The starting design is an antibody Fv that sits against the strands and an adjoining helix and loop of an archaeal DUF2007 domain-containing protein. Every structure and effect described here is predicted, and none rests on a binding measurement.

Target sequence: MCGNKAAWQIVVDGVESIDLELVGQRIEAAGFEVGIRTRLAWTFSGSADLTLYPSGKLLVKTQDKELAAQIAQDHVNSWVGA

Starting design: VH: QVQLQESGPGLVKPSETLSLTCTVSGFSISSNNWHWVRQAPGKGLEWLGVIYSGERTIYNTPFTSRLTISVDTSKNQFSLKLSSVTAADTAVYYCARHGDGTFDHWGQGTLVTVSS VL: EIVLTQSPDFQSVTPKEKVTITCRASQSVFTDLHWYQQKPDQSPKLLIKHATELVSGIPSRFSGSGSGTDFTLTINSLEAEDAATYYCQQRFDKTKTFGQGTKLEIK

In silico complex, binder last:
Amino acid sequence: MCGNKAAWQIVVDGVESIDLELVGQRIEAAGFEVGIRTRLAWTFSGSADLTLYPSGKLLVKTQDKELAAQIAQDHVNSWVGA
Amino acid sequence: QVQLQESGPGLVKPSETLSLTCTVSGFSISSNNWHWVRQAPGKGLEWLGVIYSGERTIYNTPFTSRLTISVDTSKNQFSLKLSSVTAADTAVYYCARHGDGTFDHWGQGTLVTVSS
Amino acid sequence: EIVLTQSPDFQSVTPKEKVTITCRASQSVFTDLHWYQQKPDQSPKLLIKHATELVSGIPSRFSGSGSGTDFTLTINSLEAEDAATYYCQQRFDKTKTFGQGTKLEIK
């Protein structure tokens, strides 16, 4: 997980592409609200603001390092990894 | 099945605090997003704000100084407090859940009248 | 603040007629534009999400189109039960503002 106090980048090892619809539905099921849905990215609002890319990269906008770490774990283990 | 039910006083005096509770059944409050929307008589819908997991809130700009949304996980409830009310705050208040991209579950609504 | 302006405010319509309602955003909301139906004394009901996606269980006579700033809700063959007020909504800028509403009445 790579980030600063405002934004964190989460890259999933061994993943180069994802199904945005499938992964996005899992993020929504975790309580996030989906916003913009394009072929370039999906956005979400919730405990933090998220941007999901077709590569599987997730941008997490929060100043809460522990929240960012939990979201990273959920993304790797449950949203992409499920 | 998710159900939402608004409760609270139907009459509030000007300058006081409007306080409403939404009771949620069929779903855990702690893993979702919970909204308040209102509709003044004969007028359109107005979104007030949302509370997310971790108690992060976002309020519509006109309400940022007067609105508080909170959650009580032990009662599976979330609530609205709107301070310093005037007659312009008279409306039907709805609680709602946002899922599948939009507001997919609504309470029945409760009328709150601001009058002396 | 993103303002949504619907047109018309009111329309008197005949069954089986094609009805078009427009929503114009003051700045681009991409496809983050959604349509609701509200009948008297009822909660709003979602019809179309993300500009064009018909919600499961909504009759196929309803459709949505547009992106950016100009959006359209179409009822291809109006039924009497479609008399209601229709709202567009955006969530692009984190506020979830609604248009002012369009009321359809049966002639």

Numbering is sequential along each chain. HC and LC mark the antibody's heavy and light chains, and unmarked residues belong to the target.

The target's E33 takes hydrogen bonds from HC H35, HC Y52 and HC H98 and forms a salt bridge with LC K96. HC R56 and LC K94 pair with D49, while LC H50 and LC E53 hold R37. LC F92 rests against I36, and the CDR-H3 backbone hydrogen-bonds to E28 in the helix. This design is the first reference.

The first variant changes G to S at HC position 101 and F to L at LC position 92, and is computed to be favorable. In CDR-H3, the serine only grazes E28, where glycine made a backbone hydrogen bond. In CDR-L3, the leucine covers G35 as well as I36. That fit may offset the loss of three polar links: LC H50 to R37, LC R91 to V34 and LC K94 to D49. Both changes enter the reference.

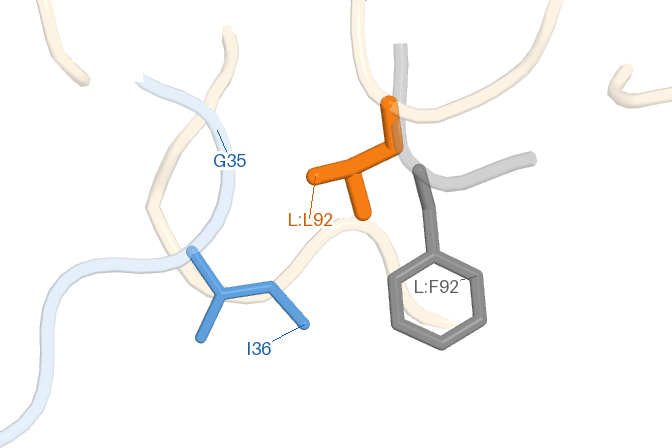
F to L at LC position 92 beside G35 and I36, with the old side chain gray, the new one orange and target residues blue. Each close-up shows one of several predicted models, with close polar atoms joined by dashes; the text goes by what most predictions agree on, which may be fewer bonds.

Changing H to D at HC position 98 and E to Q at LC position 53 is computed to be strongly unfavorable. In the reference, the histidine lightly touches E33 and the glutamate pairs with R37; the variant has no reliable pose. Placing an acid near E33 and removing the countercharge for R37 could each contribute.

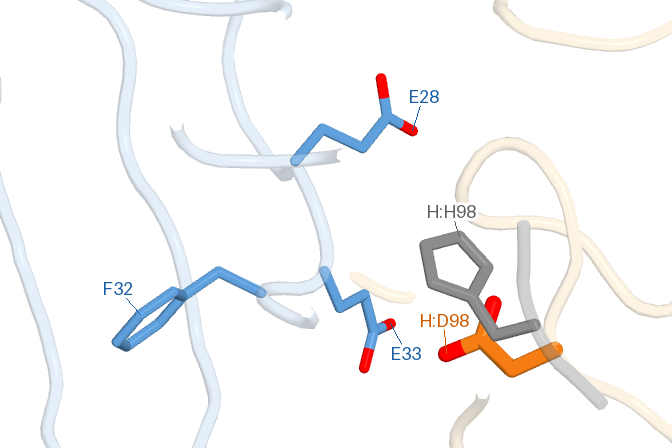
H to D at HC position 98, with E28, F32 and E33.

Reverting L to F at LC position 92 is computed to be strongly unfavorable. With the leucine's packing on G35 and I36 removed, the antibody cannot be placed confidently. Alongside HC S101, the smaller, branched side chain appears to fit these surroundings better.

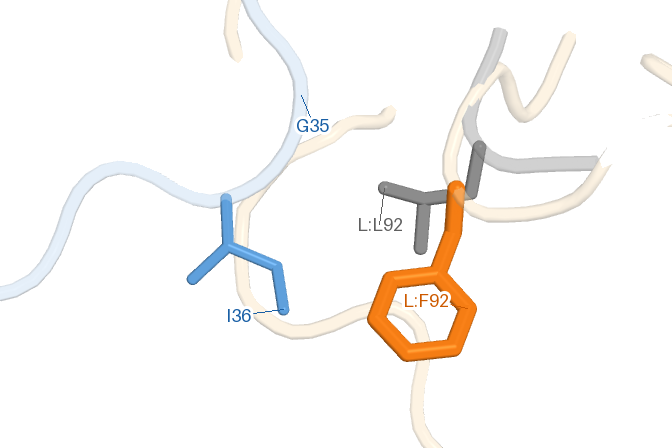
L to F at LC position 92, with G35 and I36.

For K to S at LC position 96, the computed effect is highly unfavorable. This CDR-L3 lysine only brushes E33 in the reference, yet no dependable pose survives its replacement. Its positive charge may help accommodate the acid even without a steady salt bridge.

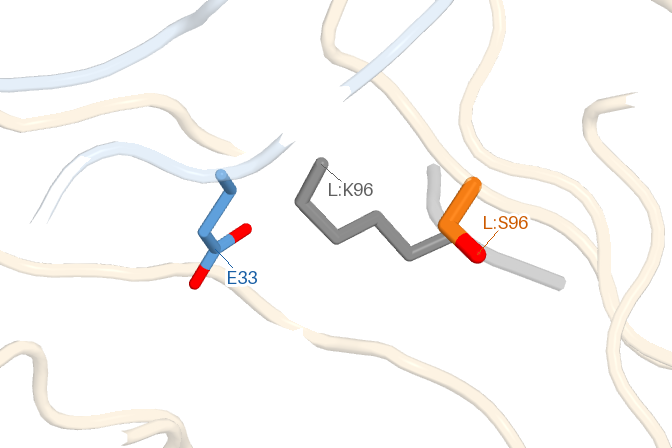
K to S at LC position 96, with E33.

A variant with S to D at HC position 53 and S to T at HC position 101 is computed to be strongly unfavorable. The serines lie at the fringe of S47 and E28, respectively, and their replacement leaves the pose uncertain. Added negative charge near an acid-rich surface, or a methyl group crowding CDR-H3, might be responsible.

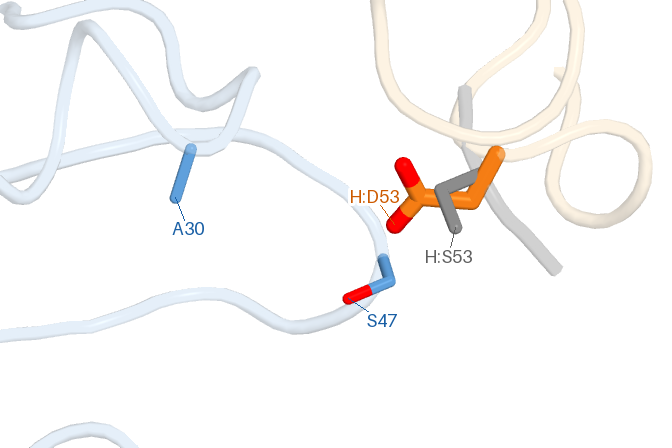
S to D at HC position 53, laid onto the reference pose, with A30 and S47.

Together, R to W at HC position 56 and F to R at LC position 30 are computed to be very unfavorable. The original CDR-H2 arginine hydrogen-bonds to the G46 backbone, lies along S47 and pairs with D49, while the CDR-L1 phenylalanine meets I36. No convincing pose emerges, plausibly because tryptophan cannot form the salt bridge and arginine is a poor partner for isoleucine.

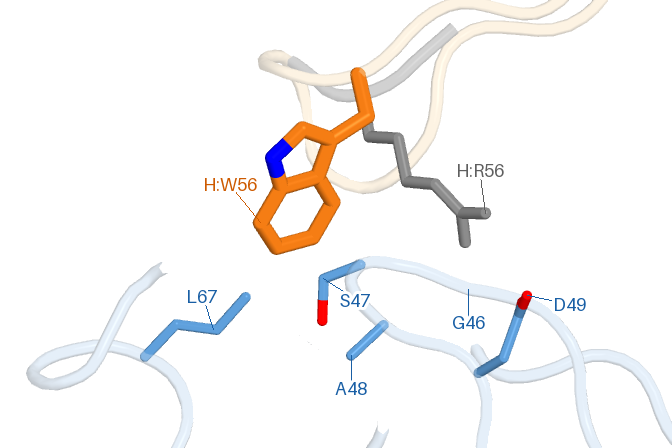
R to W at HC position 56, laid onto the reference pose, with G46 through D49 and L67.

Changing Y to R at HC position 52 is computed to be unfavorable. The CDR-H2 tyrosine hydrogen-bonds to E33 and packs against E33, S45 and G46. In the variant the antibody sits differently, with the arginine bonding to the backbone of V80 and G81. A positive charge seems no substitute for the ring and hydroxyl, even beside an acid.

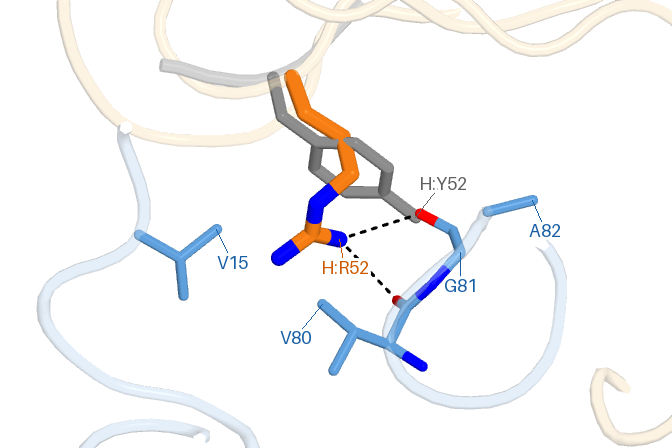
Y to R at HC position 52, with the reference laid onto the new pose near V15, V80, G81 and A82.

The pairing of F to G at LC position 30 with K to T at LC position 96 is computed to be strongly unfavorable. It strips a ring from I36 and a positive charge from the vicinity of E33, leaving no trustworthy pose. Since replacing this lysine alone is already costly, the glycine's share is unclear.

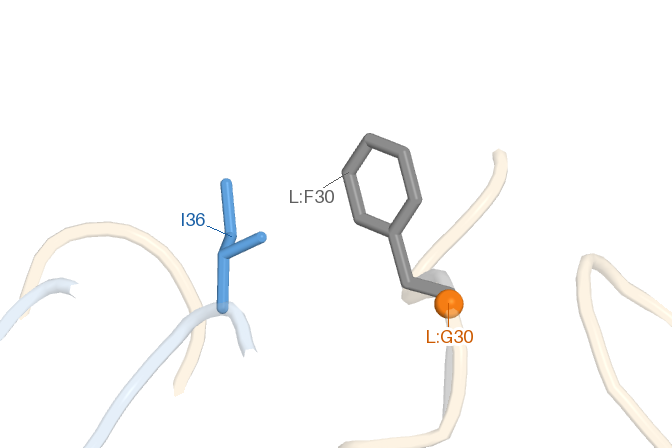
F to G at LC position 30, laid onto the reference pose, with I36.

With R to T at HC position 56 and G to Y at HC position 99, the computed result is highly unfavorable. The pose is unresolved. Threonine is uncharged and probably too short to reach D49, and tyrosine may crowd the spot where glycine skims E28.

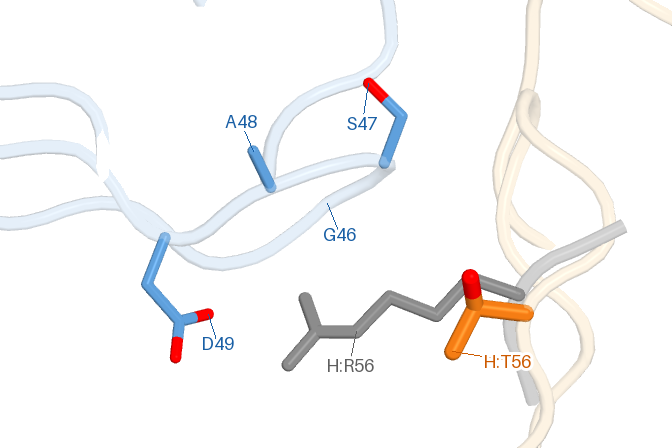
R to T at HC position 56, laid onto the reference pose, with G46 through D49.

Changing H to Q at LC position 50 and L to I at LC position 92 is computed to be unfavorable. In CDR-L2, glutamine lies against R37 as histidine does. Isoleucine keeps the contact with I36 but loses G35, which may reflect its different branching, though neither change is tested alone.

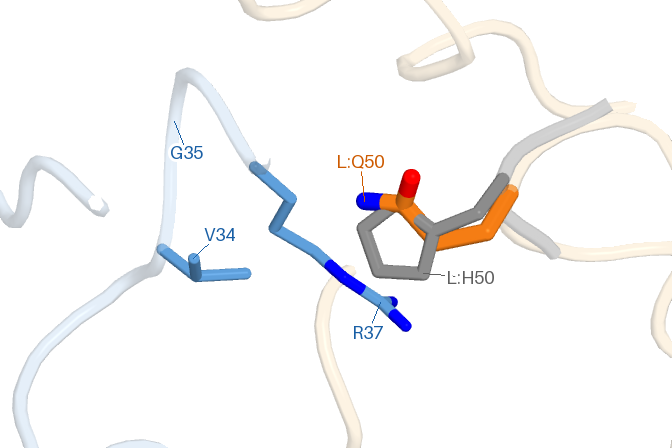
H to Q at LC position 50, with V34, G35 and R37.

The change of R to K at LC position 91 is computed to be unfavorable. The arginine has no steady target contact, whereas lysine hydrogen-bonds to the V34 backbone. The bond from LC H50 to R37 also returns, as do the salt bridges from LC K94 to D49 and LC K96 to E33. These gains do not explain the result.

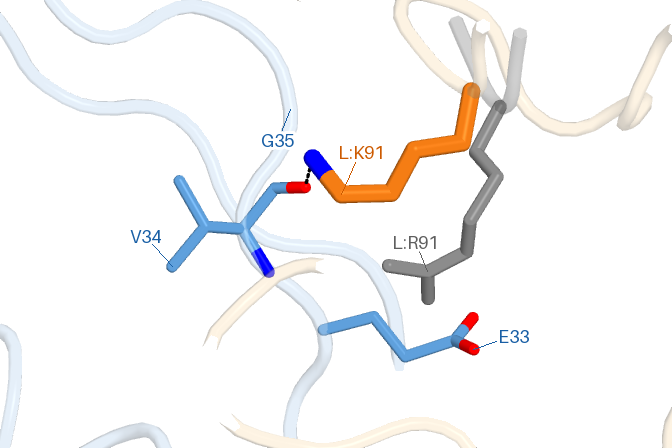
R to K at LC position 91, with E33, V34 and G35.

A variant carrying R to S at HC position 56 and H to Q at HC position 98 is computed to be strongly unfavorable. It gives up the arginine's hold on G46, S47 and D49, alters a light contact with E33, and finds no reliable pose. The arginine has more contacts to lose, but either change could matter.

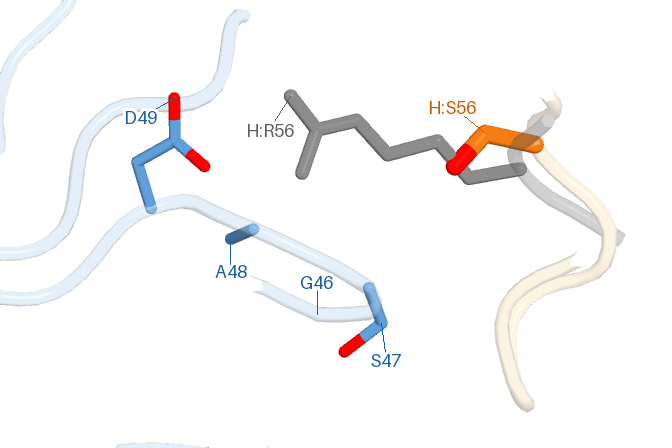
R to S at HC position 56, laid onto the reference pose, with G46 through D49.

Combining D to V at LC position 32 with L to F at LC position 92 is computed to be favorable. The CDR-L1 aspartate scarcely reaches V34 and G35, whereas valine nestles against G35 and I36. Phenylalanine keeps I36 but gives up G35, and E33 loses its hydrogen bond from HC H35 and its packing with HC Y52. Because the same phenylalanine alone is strongly unfavorable, the valine makes the difference, probably by replacing a charge at a nonpolar patch and taking over G35. This variant becomes the reference.

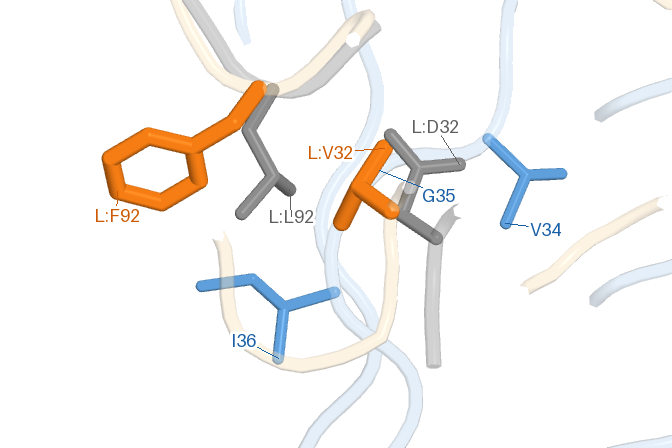
D to V at LC position 32 and L to F at LC position 92, with V34, G35 and I36.

Changing R to E at HC position 56 is computed to be strongly unfavorable. The residue that held G46, S47 and D49 is reversed in charge, and the pose becomes uncertain. This change stands alone, so it supports a need for the arginine, although repulsion from D49 may add to the cost.

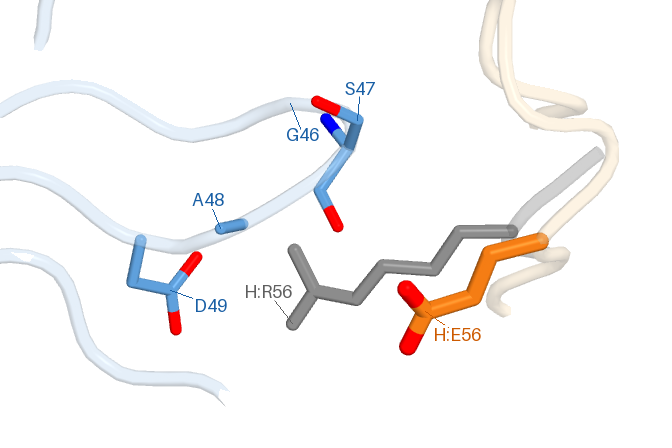
R to E at HC position 56, laid onto the reference pose, with G46 through D49.

For Y to V at HC position 52 with R to M at HC position 56, the computed effect is very unfavorable. Valine cannot supply tyrosine's hydrogen bond to E33 and offers less surface to S45 and G46. Methionine keeps much of arginine's length without its charge or hydrogen-bond donors. Either loss could explain why no dependable pose appears.

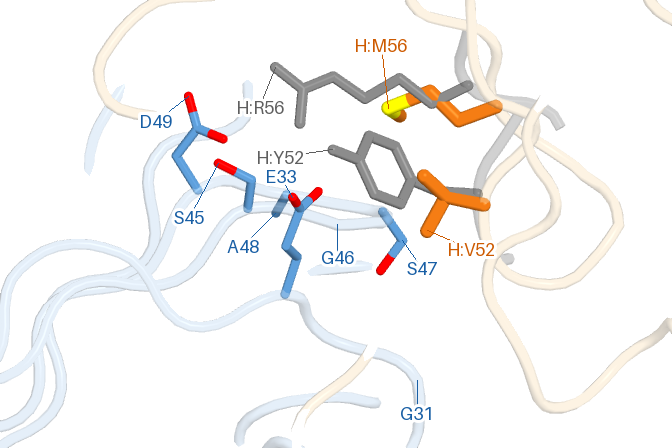
Y to V at HC position 52 and R to M at HC position 56, laid onto the reference pose, with G31, E33 and S45 through D49.

The change of F to G at HC position 103 is computed to be favorable and is kept. Neither residue steadily contacts the target, but HC H35 regains its hydrogen bond to E33. The effect is presumably indirect, with removal of the ring letting CDR-H3 and its neighbors settle differently.

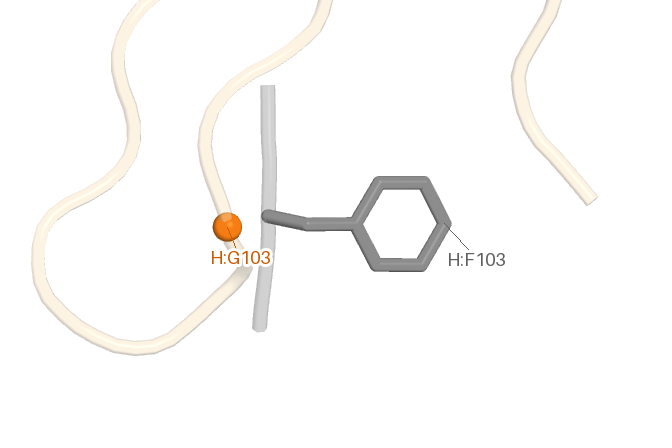
F to G at HC position 103, with no target residue close enough to be drawn.

This last variant is the best overall and is computed to be far more favorable than the start, with a confidently predicted interface. It carries HC S101, HC G103 and LC V32, while LC position 92 is back to its original F.

Final design: VH: QVQLQESGPGLVKPSETLSLTCTVSGFSISSNNWHWVRQAPGKGLEWLGVIYSGERTIYNTPFTSRLTISVDTSKNQFSLKLSSVTAADTAVYYCARHGDSTGDHWGQGTLVTVSS VL: EIVLTQSPDFQSVTPKEKVTITCRASQSVFTVLHWYQQKPDQSPKLLIKHATELVSGIPSRFSGSGSGTDFTLTINSLEAEDAATYYCQQRFDKTKTFGQGTKLEIK

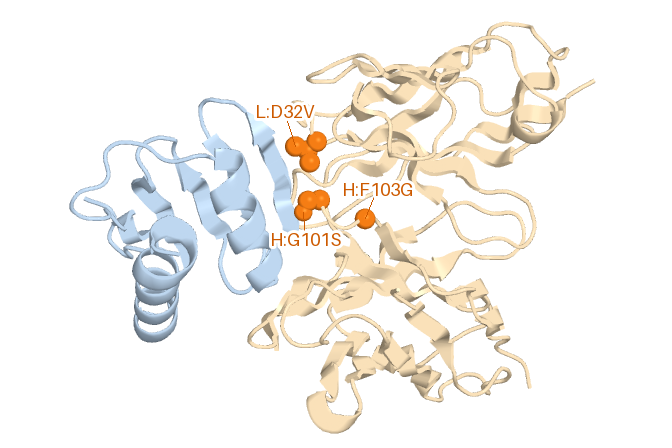
The whole final complex, with the target pale blue, the antibody pale orange and side chains that differ from the start as orange spheres.

Against this target, the predictions favor arginine at HC position 56 to span G46, S47 and D49, and hydrogen-bond donors around E33, notably HC Y52 and HC H35. They also favor keeping LC K96 and, less certainly, HC H98. G35 and I36 call for nonpolar cover from LC F30, LC V32 and LC position 92, where phenylalanine suits when the valine is present. R37 is met by LC H50 and the acids LC E53 and HC D100. The small, polar HC S101 hydrogen-bonds to E28 and touches Q25, with glycine preferred to phenylalanine at HC position 103. The predictions argue against adding acids near E33 or D49, replacing the CDR-H2 tyrosine or arginine, and judging a change by added polar contacts alone.